Engineer: The target is small ribosomal subunit protein bS6 from Chloroflexota: MRNYELTVILTPTIAEEDIPQAMQKLQELVTKNGGTITDTQHWGRRRLSYPIEHHTEGNYVTMKLGLEPEKARDLETSLNIAEEYLRYLLLKVSD

The starting nanobody, numbered sequentially along its chain, is: QVQLVESGGGLVQPGRSLRLSCAASGYISLNADMAWYRQAPGKQRELVASILKGDRTDYADSVKGRFTISRDNGKNTVYLQMNSLKPEDTAVYYCNVPLANYWGQGTQVTVSS

Modelled complex:
């Protein structure tokens, strides 16, 4: 079990009232792939540094999680399939 | 722990070329969006070039046609080929992973007669 940080940009097409459900779905996806979530923060709708699929904004979510290293690519595969995540970035952080 | 390491900077004469490299070490998602920025003394850091998932590229107007960003397939090593260098290109060049706001230490490029 190592410490990771996951950043996800939710598509801005998700209505604000649906954000709690979208975050719950993201958390379930992480735990289903063997992650242990220690922190979740929703930073709100933020301007992107560059357009993604013609969107100039997105909802940023960061999570701190424990994950076995051999599960990291499986988690990314699951994230990559879903249409509601414009981008994700998984990286190992220092212990 | 992810580290970004830039290399390839130096002192060159106007009109010459340099190739910068940025290597990511540690675990990071493959084909992450990556960018080159530069900062000249007394100026704000500015975007120079970006390479996005799917290998889409974009450039600042001041470098279009002279600079080319590229990466190794399936890796998070990116390159900046800088041709026809001008004195106004003098700066510290930084590699960046925008989603994580991670930056390298920078590599100095000096273009002077």
């Amino acid at each position: 079990m190592r410490n990771y940080e996951l950043t996800v940009i939710l598509t801005p097409t998700i209505a604000e009232e649906d954000i709690p459900q979208a975050m719950q779905k993201l958390q379930e996806l992480v735990t289903k792939n063997g992650g242990t979530i220690t922190d979740t923060q929703h930073w709100g709708r933020r301007r992107l540094s560059y357009p993604i699929e013609h969107h100039t904004e997105g909802n940023y979510v960061t999570m701190k999680l424990g994950l076995e290293p051999e599960k990291a690519r499986d988690l990314e595969t699951s994230l990559n399939i879903a249409e509601e995540y414009l981008r994700y970035l998984l990286l190992k952080v220092s212990d | 722990q992810v580290q970004l390491v830039e290399s390839g900077g130096g002192l060159v004469q106007p009109g010459r070329s340099l190739r910068l490299s940025c290597a990511a070490s540690g675990y990071i998602s493959l084909n992450a969006d990556m960018a080159w920025y530069r900062q000249a003394p007394g100026k704000q850091r500015e975007l120079v070039a970006s390479i996005l998932k799917g290998d889409r590229t974009d450039y600042a107007d001041s470098v279009k046609g002279r600079f080319t960003i590229s990466r190794d397939n399936g890796k998070n090593t990116v390159y900046l080929q800088m041709n026809s260098l001008k004195p106004e290109d003098t700066a510290v060049y930084y590699c960046n992973v925008p989603l994580a706001n991670y930056w390298g230490q920078g590599t100095q490029v000096t273009v002077s007669s």

What does the site look like?

Analyst: The target offers a sheet face that includes I9 and the strand through R87, Y88, L89, L90, L91 and K92. Beside it lie a helix carrying R73, E76 and N80, and a loop carrying Y50. The binder's CDR1 runs along the strand, making backbone hydrogen bonds, while CDR3 rests on the sheet. All structures and outcomes here are computed, with no affinity measured.

Engineer: Each trial edits the parent, the best design so far. What does L30R in CDR1 do?

Analyst: Predicted binding is unchanged, so the parent stays. Leucine rests against target R73, and arginine puts a positive charge beside that positive residue. The binder's Q1 gains a hydrogen bond to target S94, with no net benefit.

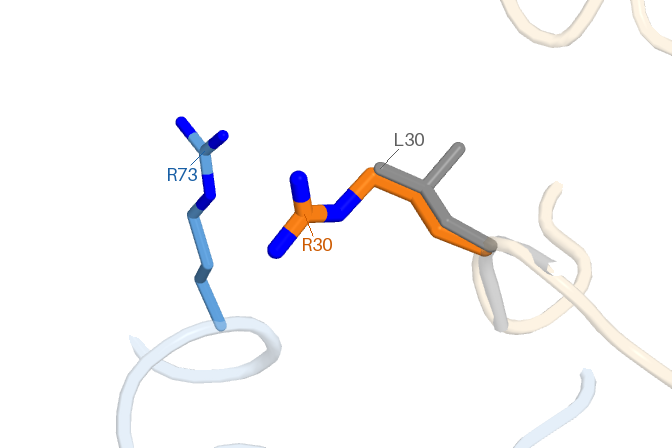
L30R beside target R73, with the old side chain gray, the new one orange and target residues blue. In every panel, a dashed line is a polar contact in that particular model; some don't hold up in repeat predictions, and the text doesn't count them.

Engineer: What about D33P in CDR1 with L52A in CDR2?

Analyst: Computed binding goes down, and both are dropped. Proline still touches target R87 but loses aspartate's salt bridge to it and hydrogen bond to target Y50. Alanine gives up leucine's contact with Y50. Either loss could be responsible.

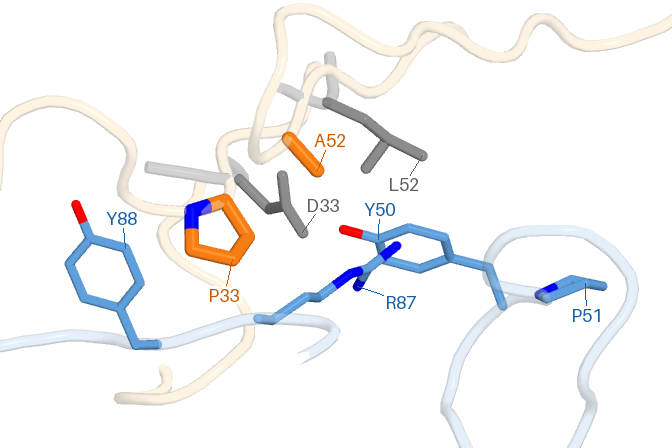
D33P and L52A near target Y50 and R87.

Engineer: And L30R together with A32Q, also in CDR1?

Analyst: The pair comes out ahead in the prediction and becomes the parent. R30 now forms a salt bridge with target E76. Where alanine only grazes target L89, glutamine lies against it and hydrogen-bonds to the backbone of target Y88. Since L30R alone is neutral, A32Q appears to matter, by itself or in combination.

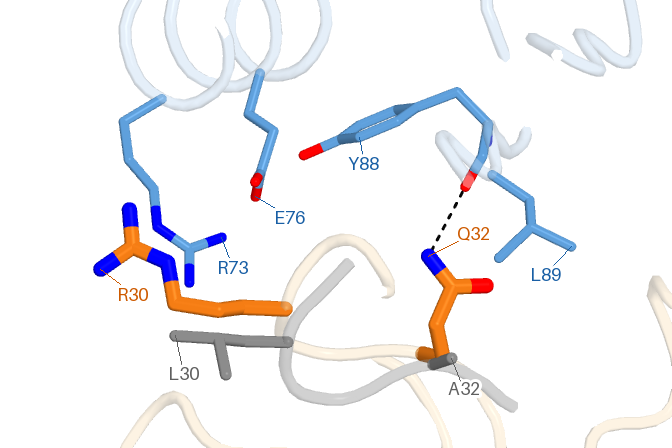
L30R and A32Q with target R73, E76, Y88 and L89.

Engineer: How do N31G in CDR1 and G54R in CDR2 fare?

Analyst: The modelled interaction gets much weaker, and neither is kept. Both positions previously lack steady contacts. Now G31 hydrogen-bonds to target Y88, and R54 to target N80 and I81. However, binder Y27 loses its backbone bond to target K92, and Q32 its bond to Y88. The new contacts may come at the expense of CDR1's fit.

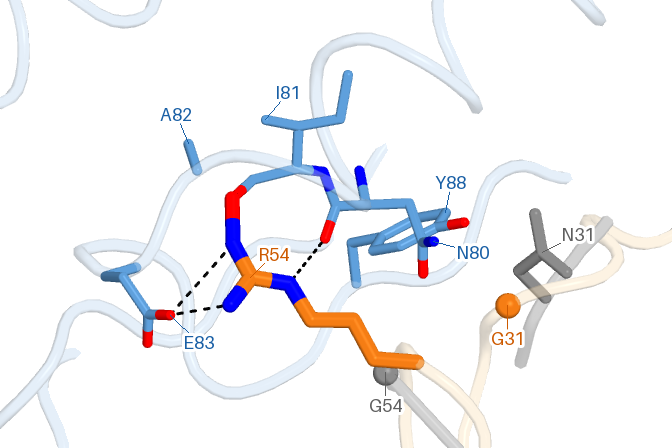
N31G and G54R near target N80, I81 and Y88, with the old binder laid onto the new pose.

Engineer: What does L99F do in CDR3?

Analyst: Predicted binding is improved, and F99 is carried forward. Leucine touches target I9, Y88 and L89. Phenylalanine keeps these, reaches target Y50 and R87, and bonds through its backbone to target Y60. The broader ring probably covers this largely hydrophobic patch more fully.

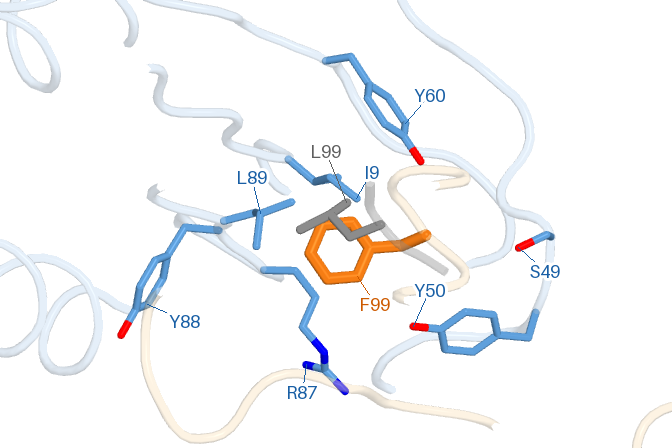
L99F among target I9, Y50, Y60, R87, Y88 and L89.

Engineer: And A100F, next door?

Analyst: It is predicted to be harmless but no help, so it is not kept. Alanine just brushes target L89, whereas the ring spreads across T7, I9, Y60 and R87 through L89. Binder F99 trades target Y88 for the loop around L48, and binder D33 loses some contact with Y50. Gains and losses may cancel.

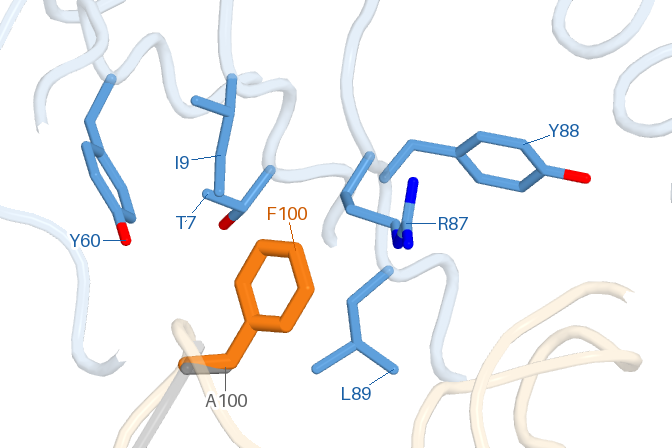
A100F against target T7, I9, Y60, R87, Y88 and L89.

Engineer: What happens with F99N?

Analyst: Computed binding goes down, so F99 stays. Asparagine hydrogen-bonds to target S49 and keeps the backbone bond to Y60, but abandons I9, Y50 and R87 through L89. Polar bonds seem a poor substitute for burying that surface.

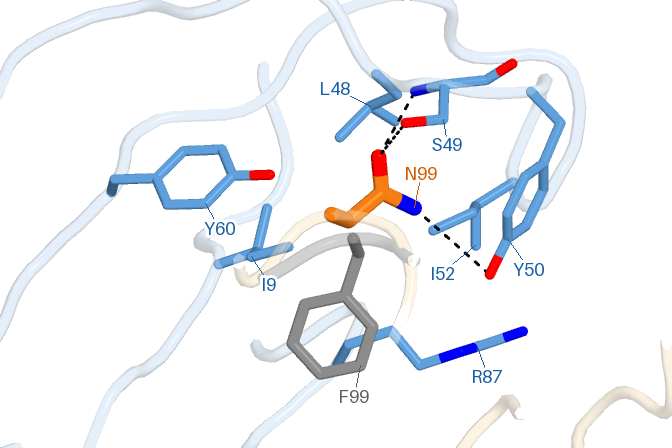
F99N near target I9, L48, S49, Y50 and Y60.

Engineer: Back in CDR1, what about Y27P?

Analyst: It comes out far behind in the prediction and is discarded. Tyrosine nestles against target Y4, A72 and L90, hydrogen-bonds to E76 and pairs its backbone with K92. Proline has neither an aromatic ring nor a backbone NH, which may explain why the variant has no reliable placement.

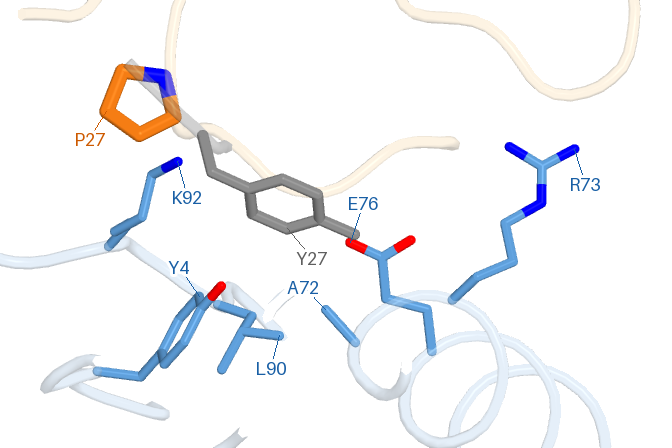
Y27P with target Y4, A72, E76, L90 and K92.

Engineer: How does I28R with D33Q turn out?

Analyst: Predicted binding is greatly reduced, and the parent stands. In the parent, I28 covers target L89 and L91, while D33 pairs with target R87. The edits put a charge on the leucines and remove the one facing R87. The binder's position is uncertain, so neither edit can be singled out.

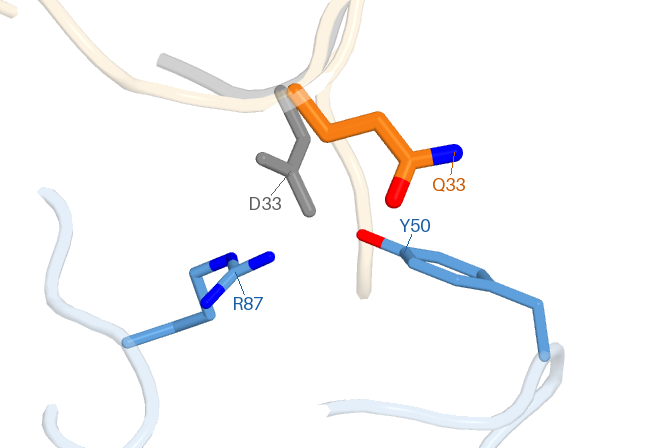
D33Q near target Y50 and R87, with the variant laid onto the earlier design's pose.

Engineer: What does Y27R give?

Analyst: The modelled interaction gets far weaker, so tyrosine stays. Arginine retains the backbone bond to target K92 and leans on that residue, but loses Y4, A72, L90 and E76. A long, charged side chain apparently cannot replace the ring between helix and sheet.

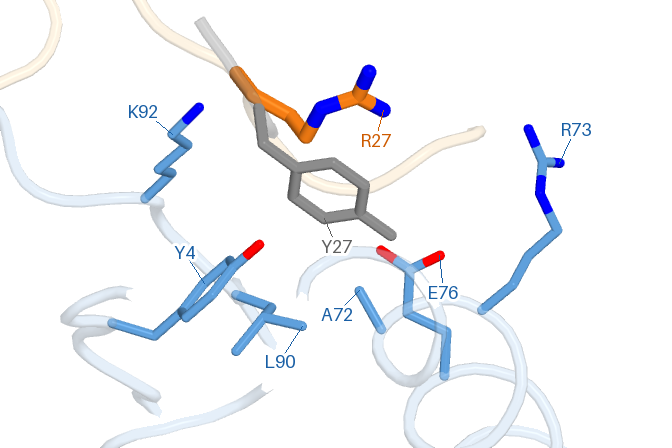
Y27R with target Y4, A72, E76, L90 and K92.

Engineer: And D33Y with P98Y in CDR3?

Analyst: The pair is predicted to be very harmful and is dropped. Binder D33 and P98 both meet target Y50 in the parent. Tyrosines could crowd that spot, and the salt bridge to target R87 becomes impossible, but this is inference without a dependable model of the complex.

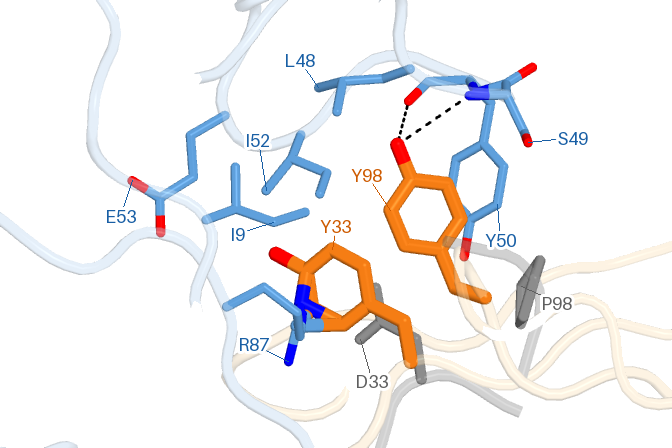
D33Y and P98Y near target Y50, I52 and R87.

Engineer: What about Y27N plus F99N?

Analyst: Computed binding goes down sharply, and neither is kept. The rings that meet target Y4 and I9, respectively, are both gone, and no convincing arrangement emerges. F99N alone costs less, suggesting that Y27N adds damage.

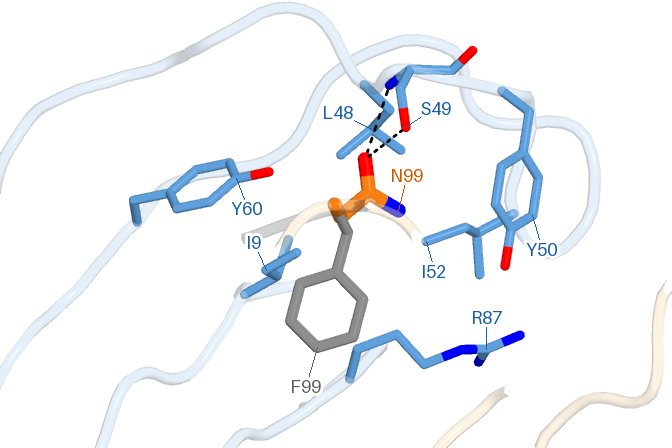
F99N near target I9, Y50, Y60 and R87.

Engineer: And Y27S by itself?

Analyst: It falls well behind in the prediction, leaving the parent in place. Serine preserves the backbone bond to target K92 but none of tyrosine's side-chain contacts, and binder I28 loses target L89. Backbone pairing alone seems insufficient.

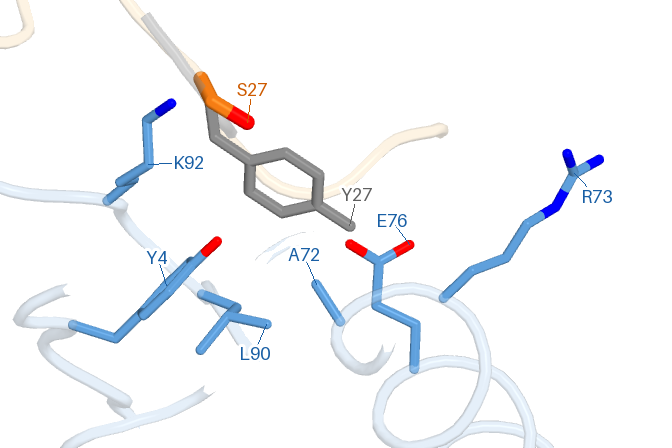
Y27S with target Y4, A72, E76, L90 and K92.

Engineer: What does Q32K do?

Analyst: The modelled interaction gets stronger, and K32 joins the parent. Lysine loses glutamine's hydrogen bond to target Y88 and only skims L89. The contacts don't explain the gain, though they show that this bond is dispensable.

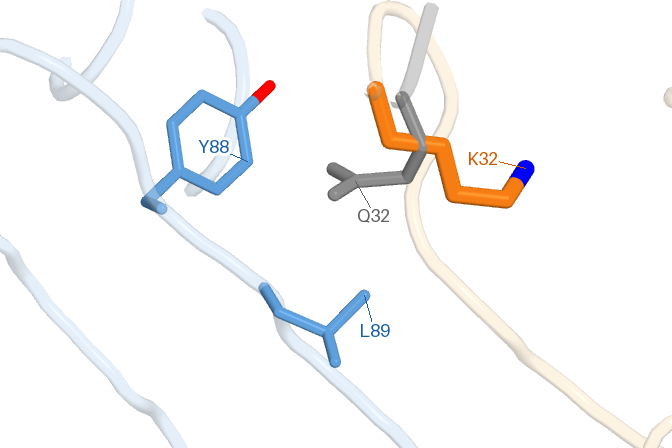
Q32K beside target Y88 and L89.

Engineer: How about A100G?

Analyst: Predicted binding is reduced, so alanine stays. Its light touch on target L89 disappears, while binder V97 loses L89 and F99 loses target Y50. Glycine's flexibility may loosen CDR3.

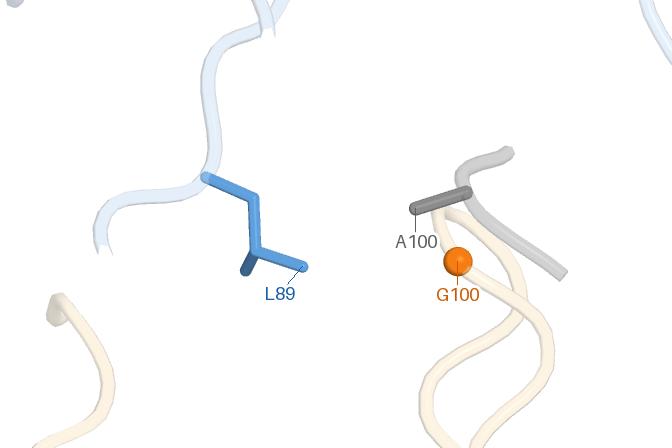
A100G beside target L89.

Engineer: And A100F on the current parent?

Analyst: This time it is predicted to be helpful, and it is kept. The ring replaces alanine's faint contact with coverage of target T7, I9 and R87 through L89, and binder N31 gains a hydrogen bond to target N80. This parent differs from that of the earlier A100F trial only by Q32K, so the benefit appears to depend on position 32.

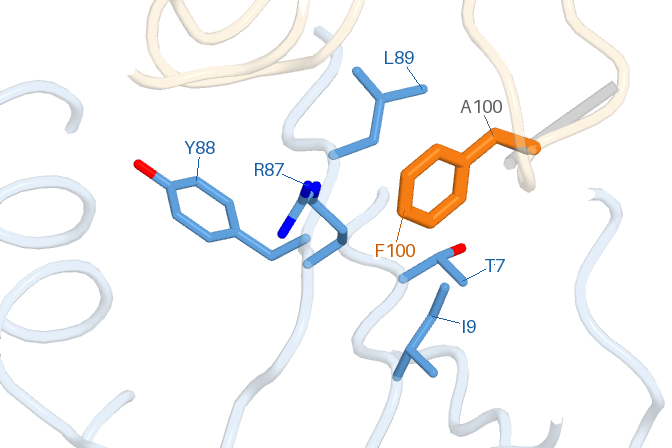
A100F against target T7, I9, R87, Y88 and L89.

Engineer: What happens with I28D?

Analyst: Computed binding goes down steeply, and isoleucine stays. Aspartate holds neither target L89 nor L91, and the binder shifts. Its K32 finds a salt bridge with target E76, but its Y27 leaves target Y4 and A72. A charge probably suits these leucines poorly.

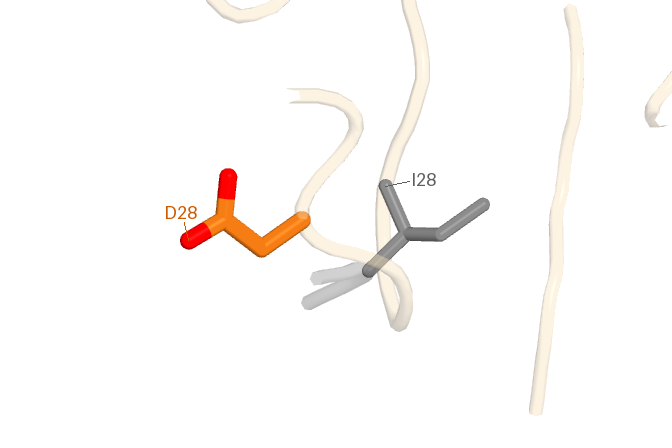
I28D with the old binder laid onto the new pose and no target residue close enough to draw.

Engineer: Which design is best overall?

Analyst: The one carrying L30R, A32K, L99F and A100F relative to the start. It comes out far ahead in the prediction, with a confidently modelled interface. Its sequence is: QVQLVESGGGLVQPGRSLRLSCAASGYISRNKDMAWYRQAPGKQRELVASILKGDRTDYADSVKGRFTISRDNGKNTVYLQMNSLKPEDTAVYYCNVPFFNYWGQGTQVTVSS

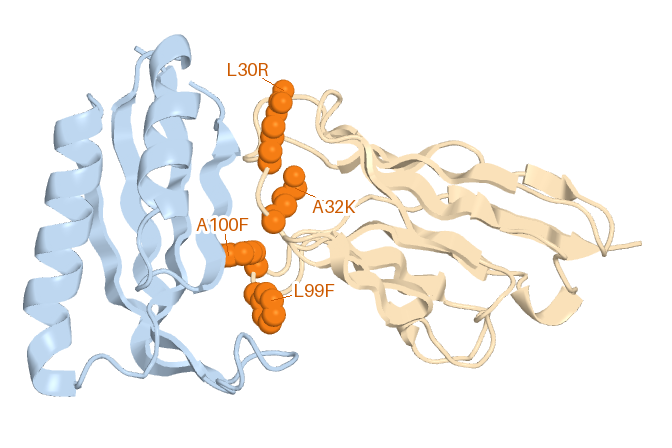
The final complex, with the target pale blue, the binder pale orange and side chains that differ from the start as orange spheres.

Engineer: So what does this target want from a binder?

Analyst: The predictions favor a CDR1 paired with the target's strand at L90 and K92. They favor tyrosine at binder position 27, between helix and sheet, and a hydrophobic side chain at 28, over target L89 and L91. Aspartate at 33 complements target R87 and Y50, though it is only ever changed alongside another position.

In CDR3, they favor phenylalanine at 99 over the patch around target I9 and Y50, and another at 100 when lysine occupies 32. Lysine there is preferred for unclear reasons, while arginine at 30 is neutral alone.

They argue against replacing Y27, putting a charge at 28, using a small polar residue at 99 or glycine at 100, and gaining hydrogen bonds at the cost of CDR1's fit or the hydrophobic contacts.